# Fitting a minibinder to MazF

This site on the toxin MazF mixes greasy side chains with charges and exposed backbone groups. A binder must cover the nonpolar surface while giving any polar group it buries a partner to replace water. All structures and outcomes here are computed, and none has been tested experimentally.

MazF target: MERLVKGDVVVLPFPFSDMSNSKKRPAFVLAKLPGEDIILCMITSAVKTDNYSITLNDNDFESGTLRKNSNIRPNRIFTADKSLILYKVGHLKNDKIDEVENKLVNILTG

Starting 77-residue minibinder: DPRILIRLHRLFRRRYGGASPELDRLGNRMARYLRQGNYRKAAKTFSRIMAALDRYLGDEDDEDAELEAFLDELDQD

The predicted pose of the binder on its target:
């Protein structure tokens, strides 16, 4: 997997620090760090009752699709080595990318 | 780009500095990693900060099985 950018949606094993877990989950790429590390926001399938979930629909994709209504969780941030990424699902439209960043900023400034 | 970590740390400390001993310890730890250029550990510390800010909200989602099944179908290609 190469050329990841902010706004990509990717699939990784989860939890990312526990290699015994068989689950796979999509995640939103928030930023790249020097070297091989990336900062990710978790994506979940159900609407949560917290105030931070951001809806993610097929219409939010500039390219690709998840084909499942989902939620981006900007309050669930983690890091992973890019070698853990199994594949890229797509890339979000700029408005949705901005919405995710703005929500994270709002959590921290609130 | 490590500048995002510096920005996130600054926003956190401005809003939540002094809020609790746990948040202060995590903020100080993140600052030390940023000064060392250890961006992996700085980012992991920030994940812990976010969990501490939101630890009463569950993120376990039994309904993720549909996403997992869909993703498993993609892997079969």
């Amino acid at each position: 997997m190469e050329r990841l950018v902010k706004g990509d949606v990717v699939v990784l094993p989860f939890p990312f620090s526990d290699m015994s877990n068989s689950k796979k989950r999509p995640a939103f790429v928030l930023a790249k760090l020097p070297g091989e590390d990336i900062i990710l926001c978790m994506i979940t399938s159900a609407v949560k009752t917290d105030n931070y979930s951001i809806t993610l629909n097929d219409n939010d994709f500039e390219s690709g699709t998840l084909r499942k209504n989902s939620n981006i969780r900007p309050n669930r941030i983690f890091t992973a080595d890019k070698s853990l990424i199994l594949y890229k699902v797509g890339h979000l439209k700029n408005d949705k990318i901005d919405e995710v960043e703005n929500k994270l900023v709002n959590i921290l400034t609130g | 780009d490590p500048r995002i970590l510096i920005r996130l740390h600054r926003l956190f400390r401005r809003r939540y500095g002094g809020a609790s001993p746990e948040l202060d310890r995590l903020g100080n730890r993140m600052a030390r990693y940023l000064r060392q250029g250890n961006y992996r550990k700085a980012a992991k510390t920030f994940s812990r900060i976010m969990a501490a800010l939101d630890r009463y909200l569950g993120d376990e989602d039994d309904e993720d099985a549909e996403l997992e099944a869909f993703l498993d179908e993609l892997d079969q290609d």

Each round mutates the incumbent, the best binder so far, which stays in place unless a variant beats it.

## Round 1: S47→I

Can the S47→I variant out-bind the incumbent?

Prediction: No, it falls far short. S47, in binder helix 3, hydrogen-bonds to the backbone of target I77. Isoleucine lacks the necessary hydroxyl, which may be why the variant cannot be placed reliably.

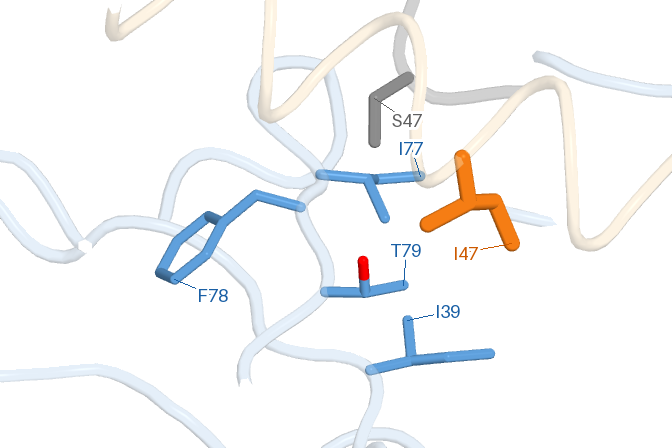
S47→I near target I77, F78 and T79, with the old side chain gray, the new one orange and target residues blue. Here and below, any dashes link polar atoms that lie close in one sampled model; only those that persist from model to model count as bonds in the text.

## Round 2: L11→F

How does L11→F affect recognition of the target?

Prediction: Recognition suffers greatly. L11, in binder helix 1, nestles against target V105, L108 and T109. No dependable arrangement emerges with phenylalanine, whose ring may be too bulky.

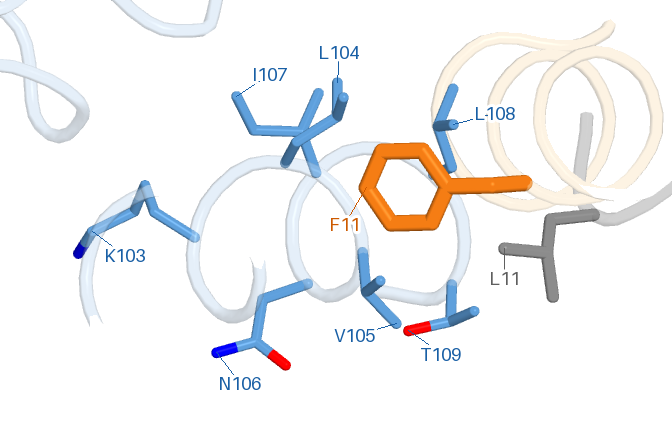
L11→F, overlaid on the incumbent's pose, near target V105, L108 and T109.

## Round 3: E68→V

If we make E68→V, do we lose affinity?

Prediction: Yes, computed affinity falls. E68, in binder helix 4, rests against target K23. Valine removes a negative charge beside that lysine and suits helices less well. Either could matter, but the variant's placement is uncertain.

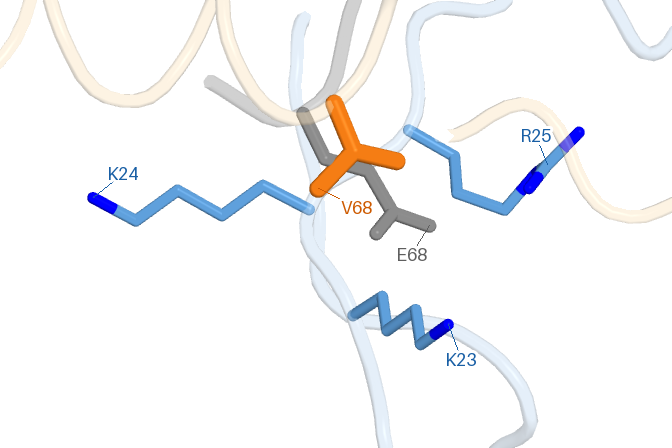
E68→V near target K23, K24 and R25.

## Round 4: L11→I

What is the binding outcome of L11→I?

Prediction: A large reduction is expected, with no clear binding geometry. Isoleucine matches leucine's size but branches nearer the backbone, suggesting that target V105, L108 and T109 select for shape as well as greasiness.

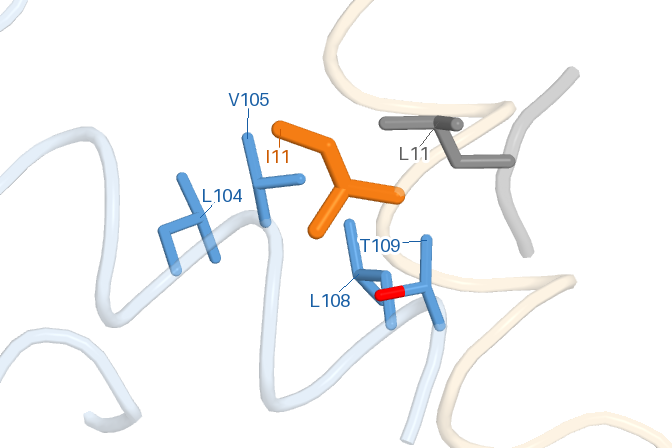
L11→I, overlaid on the incumbent's pose, near target V105, L108 and T109.

## Round 5: S47→Y

What does S47→Y do to binding?

Prediction: It sharply weakens modelled binding and leaves the pose unresolved. Tyrosine has a hydroxyl, but at the far end of a ring, where it probably cannot reproduce serine's bond to target I77.

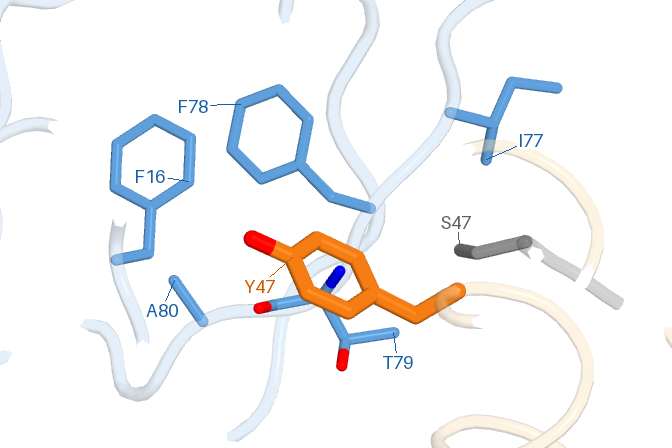
S47→Y, overlaid on the incumbent's pose, near target F16, I77 and F78.

## Round 6: F12→L

How does the F12→L variant stack up against the incumbent?

Prediction: Far behind it, with no trustworthy placement. F12, in binder helix 1, only grazes target L108, so its contacts do not explain the loss. The ring might support the binder's own fold.

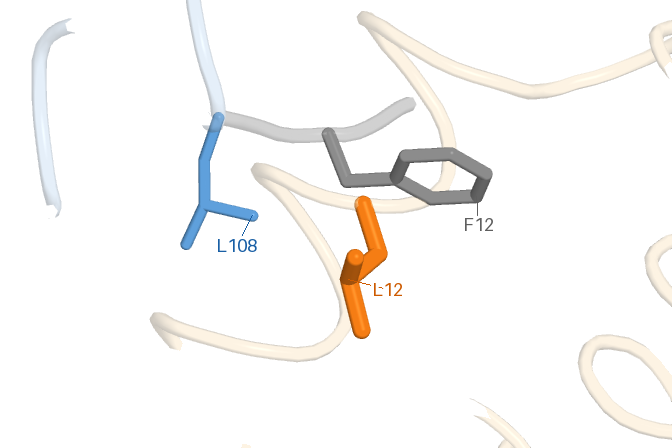
F12→L beside target L108.

## Round 7: I4→V

Can the I4→V variant out-bind the incumbent?

Prediction: No, it falls well short. I4, early in binder helix 1, lies against target L30 and A31. Valine is one carbon smaller and may not reach them, though its position is undetermined.

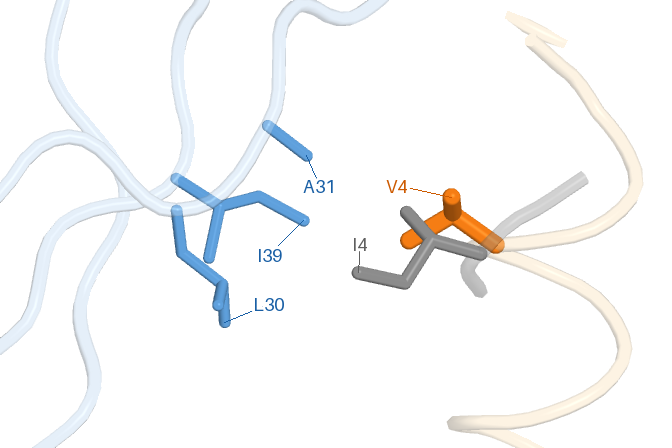
I4→V near target L30, A31 and I39.

## Round 8: S47→A + M50→Q + D75→P

What happens to recognition with S47→A + M50→Q + D75→P?

Prediction: It suffers badly, and no convincing complex emerges. Alanine cannot make serine's bond to target I77. Glutamine brings polarity where methionine meets target N75 and L104. Proline forfeits a salt bridge to target K24 and may distort binder helix 4. Their effects cannot be separated.

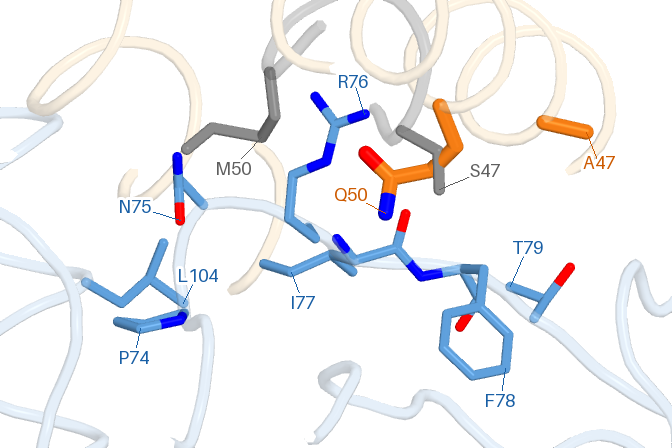
M50→Q and S47→A, overlaid on the incumbent's pose, near target N75, I77 and L104.

## Round 9: L11→Y + R40→S + E60→Q

If we make L11→Y + R40→S + E60→Q, do we lose affinity?

Prediction: Yes, expected affinity falls steeply, and the pose is uncertain. Tyrosine may crowd target V105 and L108, while serine gives up arginine's salt bridges to target D37 and D81. Binder loop residue E60 has no lasting target contact. No single cause is isolated.

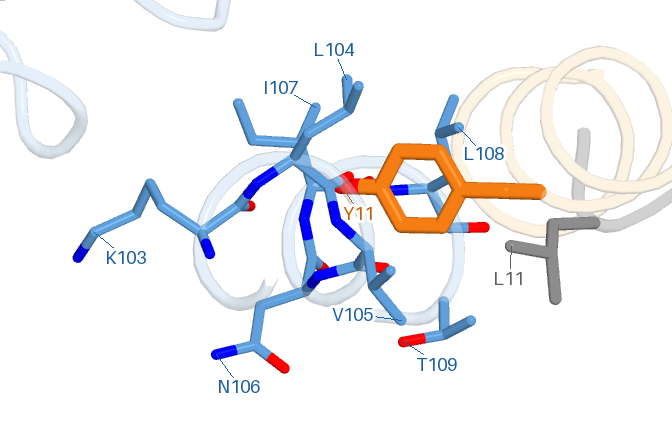
L11→Y, overlaid on the incumbent's pose, near target V105, L108 and T109.

## Round 10: K44→R + M50→L + L67→F

What is the binding outcome of K44→R + M50→L + L67→F?

Prediction: A large computed reduction. In the incumbent, K44 brushes target T79, M50 meets target N75 and L104, and L67 meets target P26 and T44. Each mutation keeps charge or greasiness while altering shape, but the variant yields no reliable structure to suggest which matters.

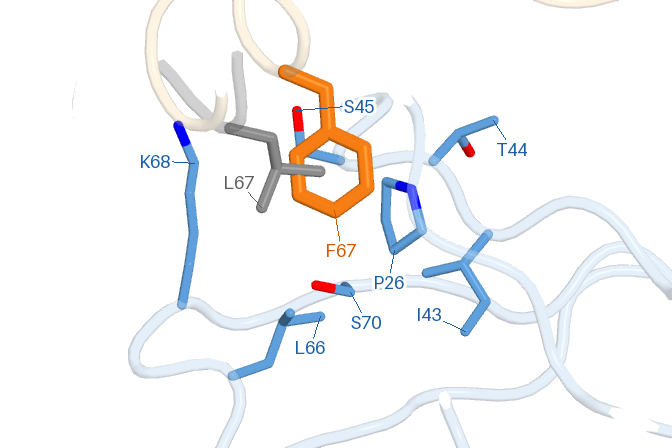
L67→F near target P26, I43 and T44.

## Round 11: D64→Y

What does D64→Y do to binding?

Prediction: It weakens modelled binding. D64, in binder helix 4, touches target T44 and forms a salt bridge with target R25. Losing that pairing may be the cost, although tyrosine's contacts are unclear.

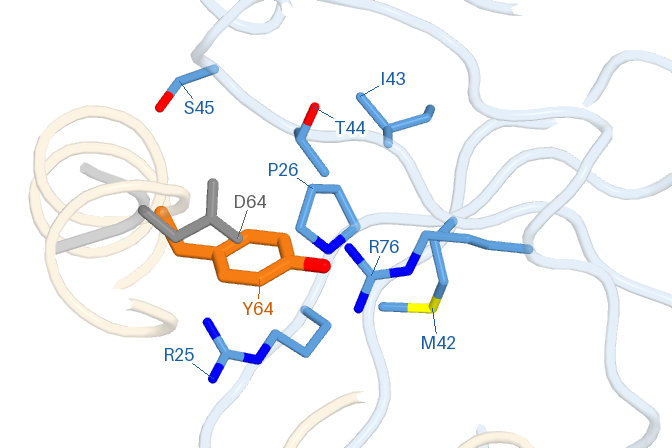
D64→Y near target R25, T44 and R76.

## Round 12: E68→Q

How does the E68→Q variant compare with the incumbent?

Prediction: It comes in behind, with its placement in doubt. Glutamine roughly preserves glutamate's shape but, like valine, is neutral. Together, the two variants suggest that negative charge near target K23 helps this incumbent.

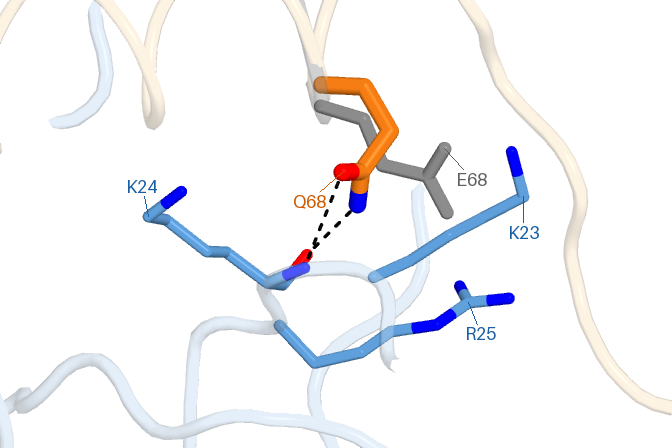
E68→Q near target K23, K24 and R25.

## Round 13: E73→W

Can the E73→W variant out-bind the incumbent?

Prediction: Yes, by a wide computed margin, and it becomes the incumbent. E73, in binder helix 4, has no consistent target partner. Tryptophan settles against target P15 and L84, plausibly anchoring the helix by burying nonpolar surface.

The pose also shifts. Binder R15 gains a hydrogen bond to the backbone of target G110, binder D61 pairs with target R73, and binder L71 leaves target K24 and R25. The benefit may therefore extend beyond the ring itself.

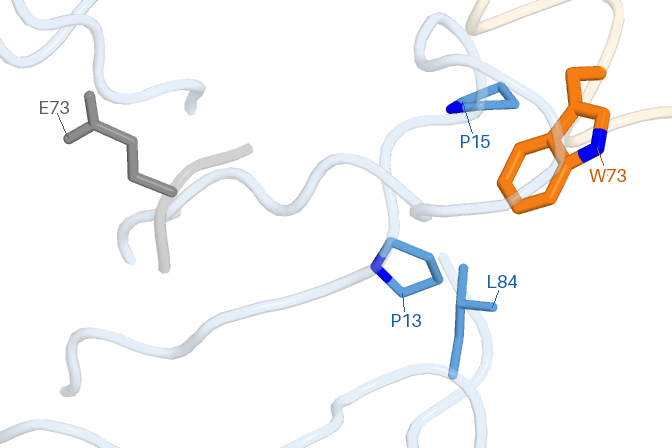
E73→W near target P13, P15 and L84, with the previous binder overlaid on the new pose.

## Round 14: L67→F

How does L67→F alone affect recognition?

Prediction: Recognition improves, and the mutation is carried forward. In the shifted pose, binder L67 touches target M42 and R76. Phenylalanine keeps both and reaches target I77 and F78, probably filling the space better. Round 10 tests it with other mutations and before the shift, so the results need not agree.

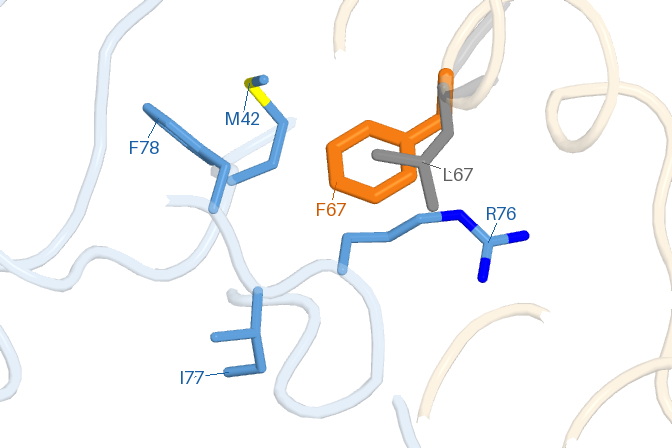
L67→F among target M42, R76, I77 and F78.

## Round 15: D59→R

If we make D59→R, do we lose affinity?

Prediction: No, expected affinity is about the same, and the incumbent stays. At this binder loop position, both residues lie against target Y52 and hydrogen-bond to it, so the sign of the charge appears unimportant.

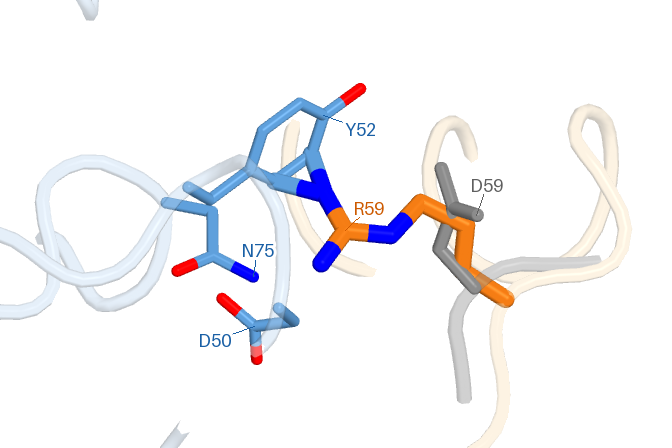
D59→R near target D50, Y52 and N75.

## Round 16: R40→K + F46→V + F70→Y

What is the binding outcome of R40→K + F46→V + F70→Y?

Prediction: A large modelled reduction. Lysine still touches target D37 but loses the salt bridges to target D37 and D81. Binder F46 sits against target I77 and L108, whereas valine only skims I77. Tyrosine keeps contact with target F14, M42 and F78, adding target P15, F16 and a hydrogen bond to the P13 backbone.

Elsewhere, binder E63 meets target K48, but binder L11 loses target V105 and L108, and binder R15 loses its bond to target G110. The losses seem to outweigh the gains, though no mutation is tested alone.

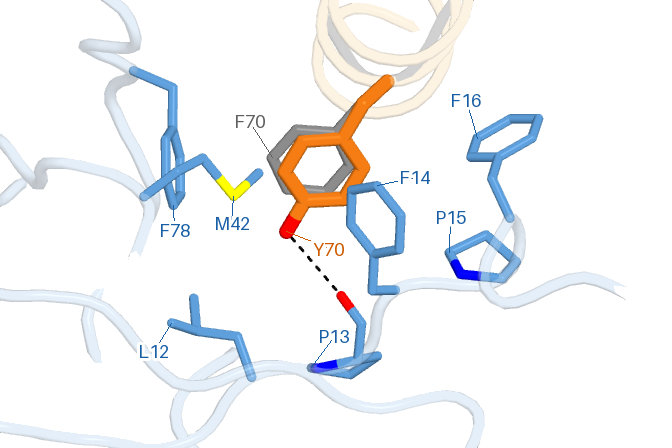
F70→Y near target P13, F14, F16, M42 and F78.

## Round 17: A51→I + D59→R + D64→M

What does A51→I + D59→R + D64→M do to binding?

Prediction: It strengthens computed binding, and all three mutations are kept. Isoleucine, in binder helix 3, lightly touches target R76, where alanine has no steady contact. Arginine preserves the interactions with target Y52. Methionine trades aspartate's salt bridge, now with target R76, for a glancing contact.

Binder I4 gains contact with target L30 and binder F70 with target L12, while binder Y16 loses its bond to the backbone of target I107. These changes do not clearly explain the gain. D59→R alone is neutral, which points to the other two mutations or the combination.

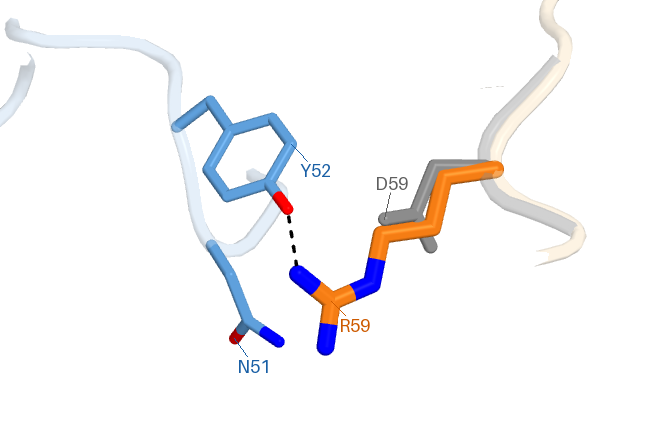
D59→R beside target N51 and Y52.

## What this target wants from a binder

The best design carries A51→I + D59→R + D64→M + L67→F + E73→W and is predicted to bind far better than the start.

Its sequence: DPRILIRLHRLFRRRYGGASPELDRLGNRMARYLRQGNYRKAAKTFSRIMIALDRYLGREDDEMAEFEAFLDWLDQD

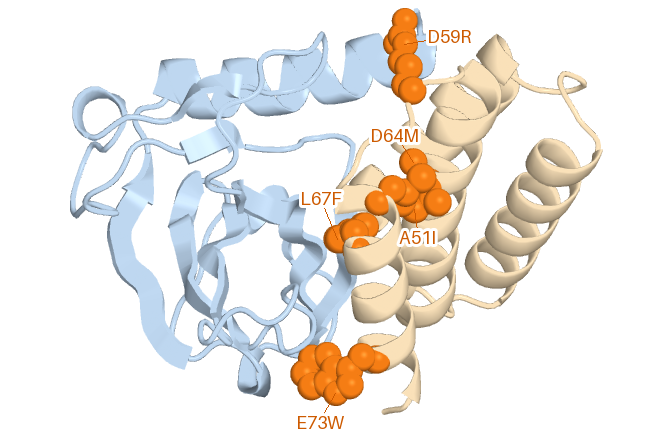
The final complex, with the target pale blue, the binder pale orange and side chains that differ from the start as orange spheres.

In binder helix 1, the predictions favor closely fitted hydrophobic residues: isoleucine at 4 against target L30 and A31, leucine at 11 against target V105 and L108, and phenylalanine at 12. In helix 3, they favor serine at 47, bonded to the backbone of target I77. Combined mutations also suggest, less directly, keeping binder R40 for its salt bridge and F46 and M50 for packing.

In helix 4, they favor aromatics: tryptophan at 73 on target P15, F16 and L84, and phenylalanine at 67 on target M42, I77 and F78, alongside binder F70. Acids at binder 64 and 68 appear useful in the starting pose, but the best design does without the one at 64.

The predictions argue against bulk at binder 47, reshaping 11 and trimming 4 or 12, however conservative the mutation looks.